The starting design is a nanobody against an AP2-like DNA-binding integrase domain-containing protein from Roseibacillus ishigakijimensis.

Target: MKSKPNLTRFTYETAAFEGWRLCISRGGKTFTKYYSDKQFGGPRQSLAAAESKLAALKDLLENSRKMNGKLTQTTIRKAEKLLKEG

Starting nanobody: QVQLVESGGGLVQAGGSLTLSCVASGRTFSDYAFGWFRQAPGKEREFVAAISRSGGRTNYADSVKGRFTISRDDAKNTVYLQMNSLKPEETAVYYCAAVEMDVWGGSEDYYDYWGQGTQVTVSS

A model of the two together, with the target as the first chain:
Amino acid sequence: MKSKPNLTRFTYETAAFEGWRLCISRGGKTFTKYYSDKQFGGPRQSLAAAESKLAALKDLLENSRKMNGKLTQTTIRKAEKLLKEG
Amino acid sequence: QVQLVESGGGLVQAGGSLTLSCVASGRTFSDYAFGWFRQAPGKEREFVAAISRSGGRTNYADSVKGRFTISRDDAKNTVYLQMNSLKPEETAVYYCAAVEMDVWGGSEDYYDYWGQGTQVTVSS
């Protein structure tokens, strides 16, 4: 399985982690979450979890208004809460 | 967030040696794995070397194995790239990269933080 936009694939060949990293930057803020293959029951399951969260996070961030090119604190709090859930 | 500043670049004759340094600041150095990458004019940036958080694992591009050595000195918050037997084709901007996870792989996508780069020019 290979990395794709906002989703980086890690394996034990070259990392101490096997799973996916979600990482997206908007308005000067970076949002990151790791999805372990072991935690989610395999590489397909961890990818599915990461893709579902990425889609929800993109929808929130891309539909929010920015102030001077930056996210509002309300949007940041919503995005962080969204990442924490799940 | 970690800030990375490379230094030690310059002009060197083919066959010569050069040591690059990357000073990391702003976050706890021991939480980071590091890599060196390089970009020659008109080419894609390519992997050179990586070192794990503990320093216990390293990885090198095939083109530099046996000539380059990556190391870290946690007391000085510094990562080094020792380059020996330099070739003209190794002329490039060299970048230090970091990630807060234990990696030793050569994918640019692994690394979240990047320095500004330091120029290395190898003359014949």

Numbering is sequential along each chain, not by an antibody scheme. All structures are predicted, and each mutation's effect is inferred from computation rather than measured.

The nanobody docks through CDR3. Its residues 102 to 105 follow the target's Glu13 to Ala16 loop, while Met101, Val103 and Tyr110 gather around target Phe10. Binder Asp112 forms a salt bridge with Arg21 on a target strand. Every mutation is in the binder, and each variant is compared with its parent, the best design so far.

## Positions 102 and 103

Asp102 to Val with Val103 to Thr scores far below the parent. Asp102 shared a backbone hydrogen bond with target Ala16, and Val103 lay against target Phe10 and Ala15. The variant cannot be placed reliably, and either mutation could be responsible.

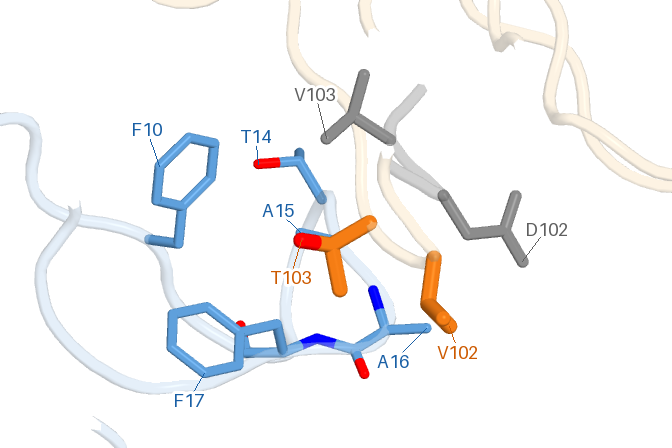
Asp102 to Val and Val103 to Thr, overlaid on the parent's pose near target Phe10 and Ala16, with old side chains gray, new ones orange and target residues blue. These views use one predicted model apiece and draw its polar contacts as dashes; the text counts only contacts that most of the models share.

## Positions 104 and 110

Trp104 to Arg with Tyr110 to Met is predicted to be very harmful. Trp104 covered the target loop, and Tyr110 rested on target Thr8 and Phe10. No dependable pose remains, perhaps because flexible chains replace broad rings poorly.

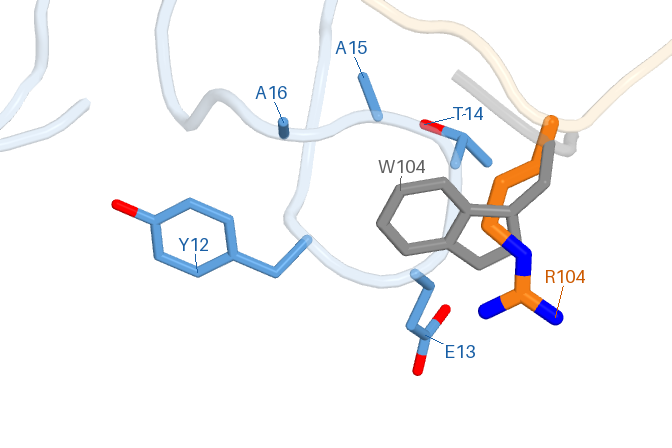
Trp104 to Arg beside target Tyr12 to Ala16.

## Position 102

Asp102 to Ile underperforms heavily in silico, leaving the docking uncertain. Isoleucine could in principle keep the backbone bond to target Ala16, so contacts alone do not explain this. Its branched, nonpolar side chain may disfavor the shape CDR3 needs.

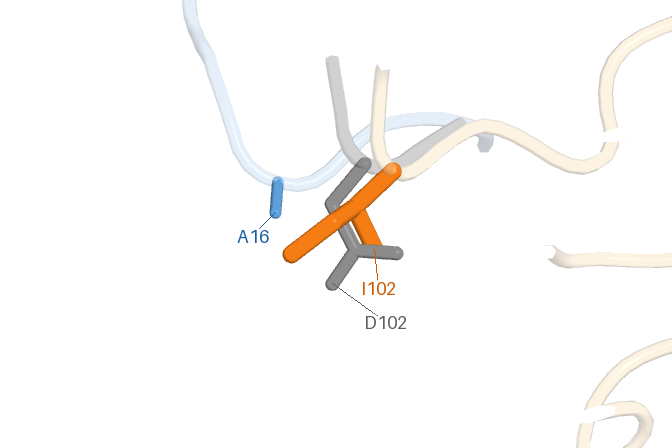
Asp102 to Ile beside target Ala16.

## Positions 101 and 109

Met101 to Leu with Asp109 to Gln is expected to enhance affinity. Leucine keeps methionine's contacts with target Phe10, Phe17 and Tyr34. Position 109 retains its backbone bond to target Arg21, while the longer glutamine also hydrogen-bonds to Thr8 and the Lys4 backbone. That reach may help, though neither mutation is tested alone. Binder Val103 loses touch with target Ala15. Both mutations carry forward.

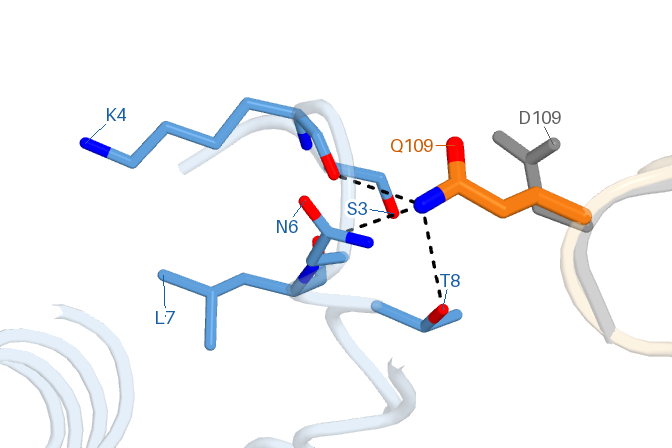
Asp109 to Gln near target Lys4 and Thr8.

## Positions 110 and 111

Tyr110 to Arg with Tyr111 to Glu scores far below the new parent. Tyr111 had no consistent target contact, whereas Tyr110 lay against target Phe10. Replacing both rings with charges may upset packing or CDR3's shape, but no trustworthy pose shows which.

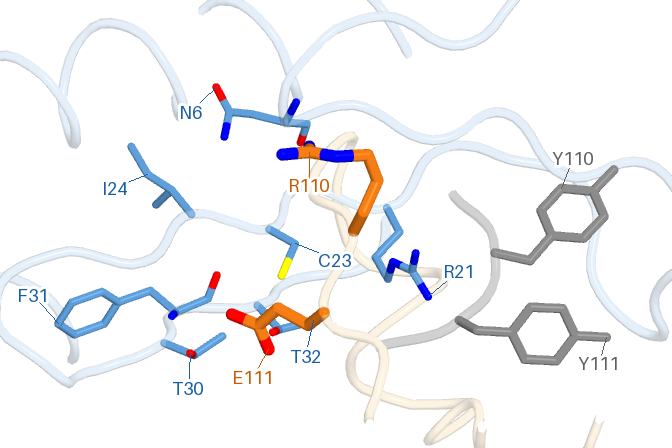
Tyr110 to Arg and Tyr111 to Glu, overlaid on the parent's pose near target Arg21, Cys23 and Thr32.

## Position 112

Asp112 to Asn is predicted to be harmless, with no real gain, so the parent stays. The salt bridge to target Arg21 becomes a hydrogen bond, suggesting the negative charge is dispensable. Binder Glu100 gains a bond to target Tyr34, while Gln109 loses those to target Lys4 and Thr8.

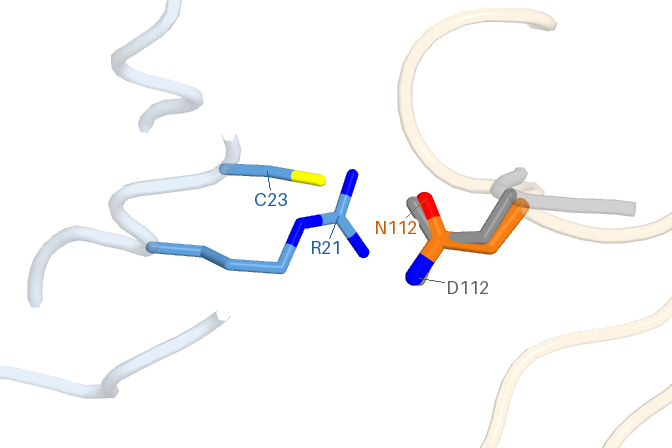
Asp112 to Asn beside target Arg21 and Cys23.

## Positions 102 and 104

Asp102 to Glu with Trp104 to Phe is expected to reduce affinity sharply. Both residues lined the target loop around Ala16. Although charge and aromatic character are preserved, no convincing complex emerges, hinting that exact side-chain shape matters at one or both positions.

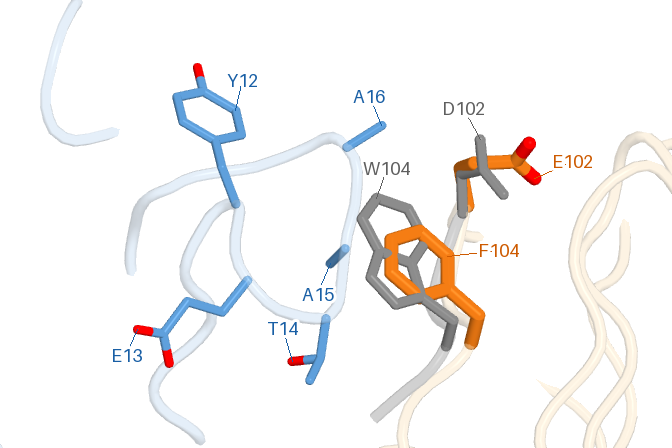
Asp102 to Glu and Trp104 to Phe beside target Tyr12 to Ala16.

## Positions 99 and 104

Val99 to Asp with Trp104 to Thr greatly underperforms in silico, and its placement is unresolved. Val99 only grazed target Arg21. Threonine is too small to cover the loop as tryptophan did, though the new charge could also contribute.

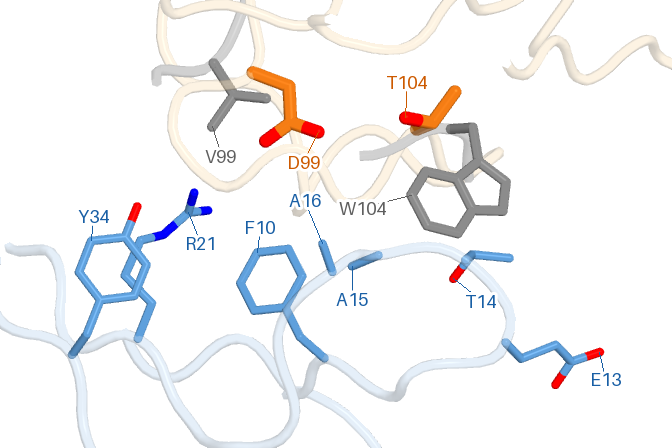
Val99 to Asp and Trp104 to Thr, overlaid on the parent's pose near target Arg21 and Glu13 to Ala16.

## Positions 101 and 112

Leu101 to Lys with Asp112 to Tyr is predicted to be strongly harmful. Lysine replaces a leucine nestled among target aromatic rings, and bulky tyrosine replaces Arg21's salt-bridge partner. Without a credible pose, the cause stays open.

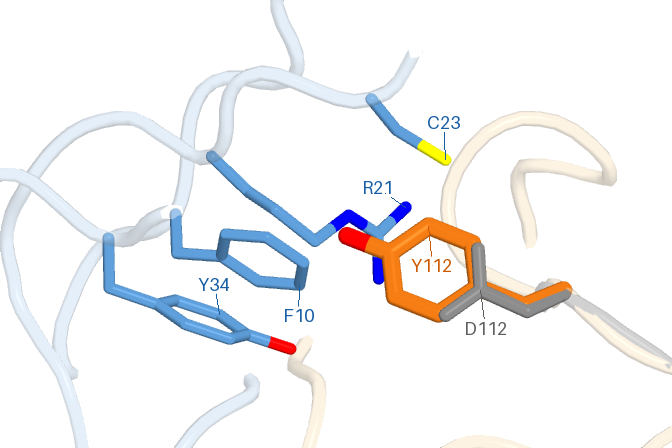
Asp112 to Tyr, overlaid on the parent's pose near target Arg21 and Cys23.

## Position 112 again

Asp112 to Arg outperforms the parent in silico and carries forward. Despite their like charges, the new arginine lies against target Arg21, and it hydrogen-bonds to target Thr32. These contacts may be worth more than the salt bridge. Binder Glu100 bonds to target Tyr34, while Gln109 loses its contacts with target Lys4 and Thr8.

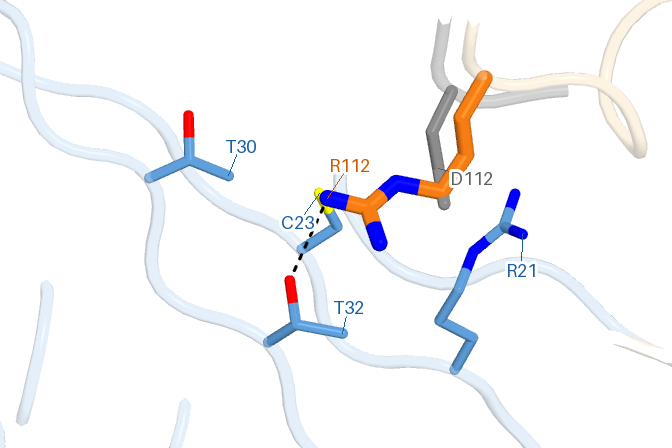
Asp112 to Arg among target Arg21, Cys23, Thr30 and Thr32.

## Positions 104 and 110 again

Trp104 to Phe with Tyr110 to Trp scores far below the parent. Phenylalanine still touches target Thr14 to Ala16 but, lacking tryptophan's ring NH, loses the bond to the Glu13 backbone. Trp110 keeps target Phe10 but gives up Thr8 and the hydrogen bond to Thr14. Binder Gly105 also loses its backbone bond to Thr14, suggesting a looser hold on the loop.

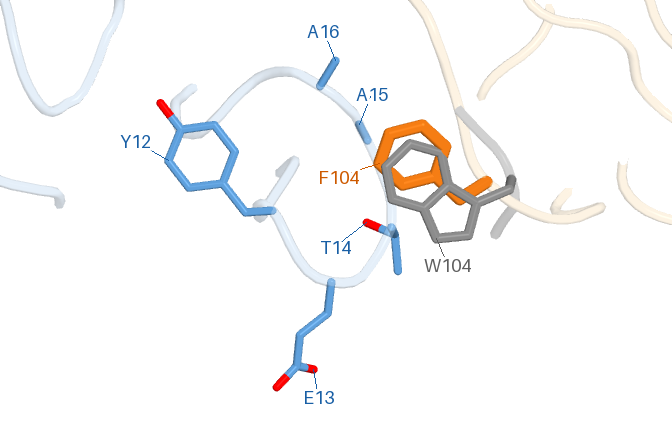
Trp104 to Phe beside target Tyr12 to Ala16.

## Positions 102 and 104 again

Asp102 to Thr with Trp104 to Arg is expected to reduce affinity greatly. Both original residues made backbone bonds to the target loop, which their side chains may help to align. The variant's pose is too uncertain to confirm this.

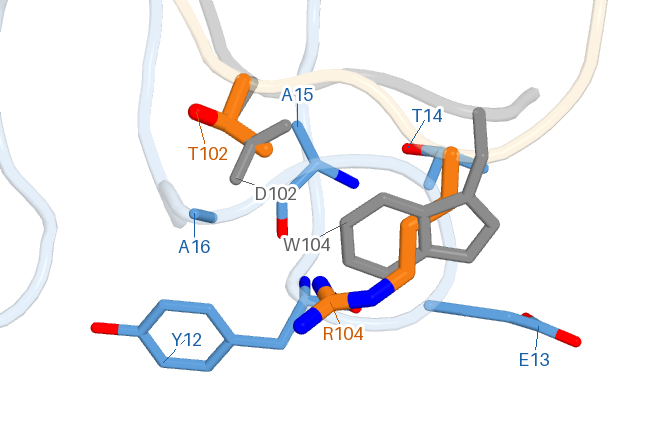
Asp102 to Thr and Trp104 to Arg beside target Tyr12 to Ala16.

## Positions 110 and 112

Tyr110 to Phe with Arg112 to Ile is predicted to be helpful. Phe110 sheds the hydrogen bond to target Thr14 but stays against Thr8 and Phe10. Ile112 gives up the bond to target Thr32 and rests on Arg21 and Cys23. Nonpolar packing without charge repulsion may explain the gain, though the mutations' shares are unknown. Both carry forward.

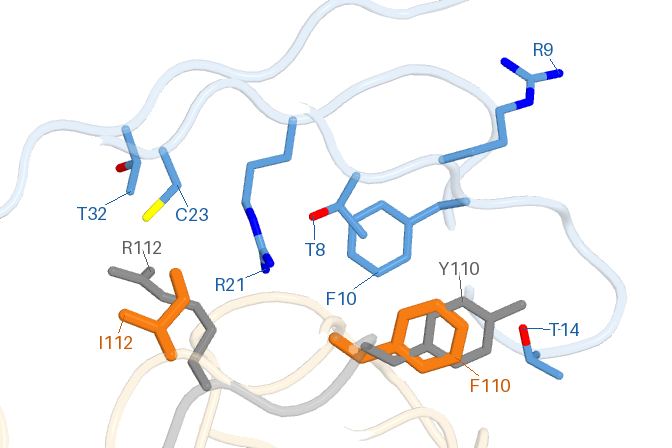
Tyr110 to Phe and Arg112 to Ile near target Thr8, Phe10, Arg21 and Cys23.

## Positions 101 and 112 again

Leu101 to Phe with Ile112 to Asp badly underperforms in silico, yielding no reliable docking. Phenylalanine may crowd target Phe10, Phe17 and Tyr34, while aspartate removes isoleucine's nonpolar contact with Cys23. Earlier parents accommodated Asp112, which casts some suspicion on Phe101.

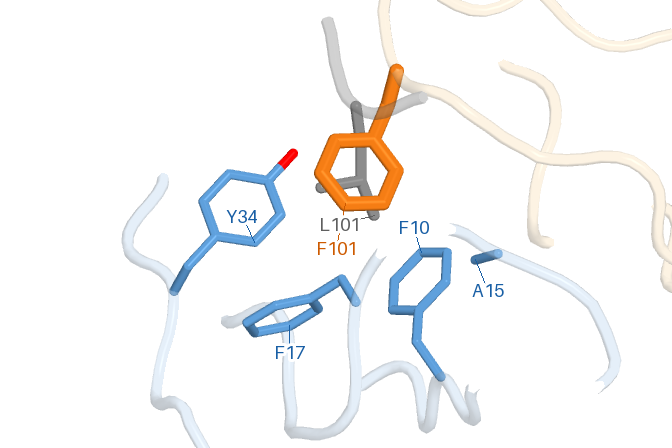
Leu101 to Phe among target Phe10, Ala15, Phe17 and Tyr34.

## Another pairing at 101 and 112

Leu101 to Arg with Ile112 to Val scores about level with the parent, which is retained. Arg101 keeps target Phe17 and Tyr34 but loses Phe10, and Val112 trades target Cys23 for Thr32. Binder Glu100, Phe110 and Tyr113 gain contacts, possibly offsetting small losses at Asp102 and Trp104. Positive charge at 101 can therefore be tolerated in the model.

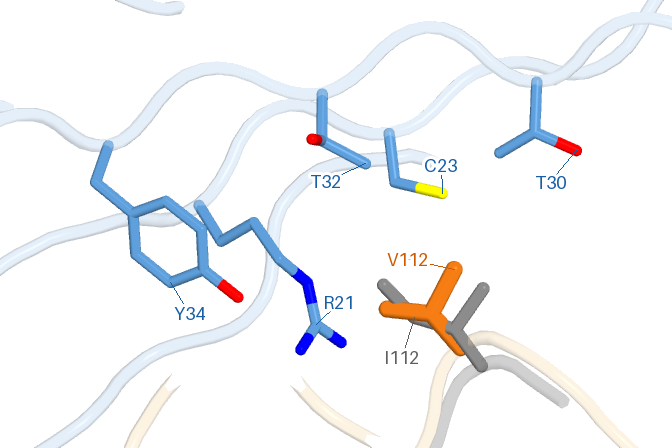
Ile112 to Val near target Arg21, Cys23 and Thr32.

## Positions 104 and 105

Trp104 to Leu with Gly105 to Ala scores below the parent. Leucine merely brushes target Thr14, and Ala105 touches that residue without glycine's backbone bond. New contacts from binder Gln1 to target Lys29 and Thr30 apparently do not compensate for the lost hold on the loop.

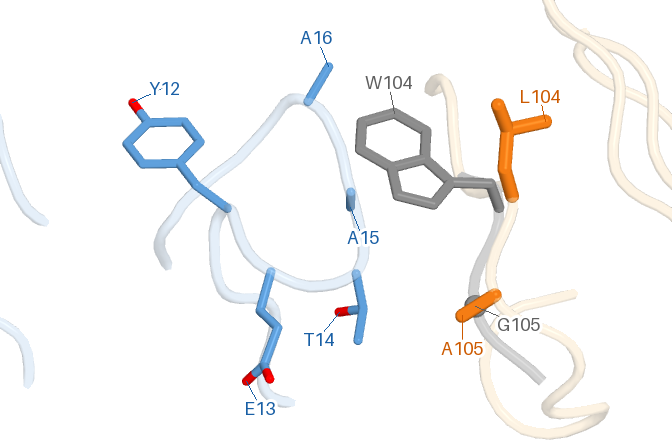
Trp104 to Leu and Gly105 to Ala beside target Tyr12 to Ala16.

## The resulting design

The best design carries Leu101, Gln109, Phe110 and Ile112. It scores far above the start, with a confidently predicted interface in which Gln109 again reaches target Lys4 and Thr8.

Final nanobody: QVQLVESGGGLVQAGGSLTLSCVASGRTFSDYAFGWFRQAPGKEREFVAAISRSGGRTNYADSVKGRFTISRDDAKNTVYLQMNSLKPEETAVYYCAAVELDVWGGSEQFYIYWGQGTQVTVSS

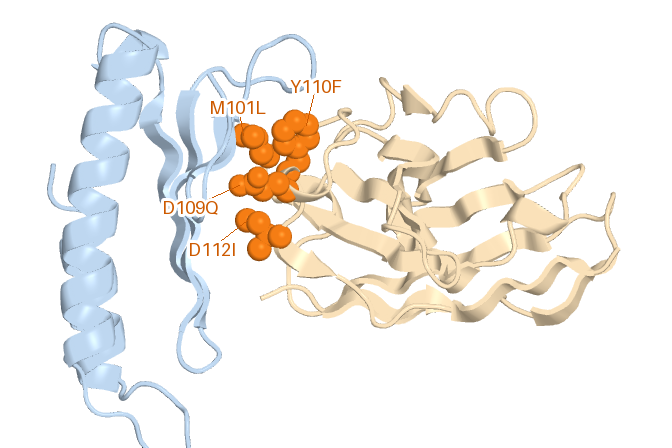
The final complex, with the target pale blue, the binder pale orange and side chains that differ from the start as orange spheres.

## What this target wants

The predictions favor keeping binder Asp102, Trp104 and Gly105 along the target's Glu13 to Ala16 loop. Avoid replacing Asp102 or Trp104: every such variant scores lower, although only Asp102 to Ile is tested alone.

Around target Phe10, they favor medium-sized nonpolar side chains, Leu101 and Val103, with a phenyl ring at 110 that needs no hydroxyl. Gln109 offers polar reach toward target Lys4 and Thr8. Variants with Lys or Phe at 101, or Met, Arg or Trp at 110, fare poorly, though always alongside another mutation.

At 112, the predictions favor a side chain that lies against target Arg21 and its neighbors, such as isoleucine, over preserving the salt bridge.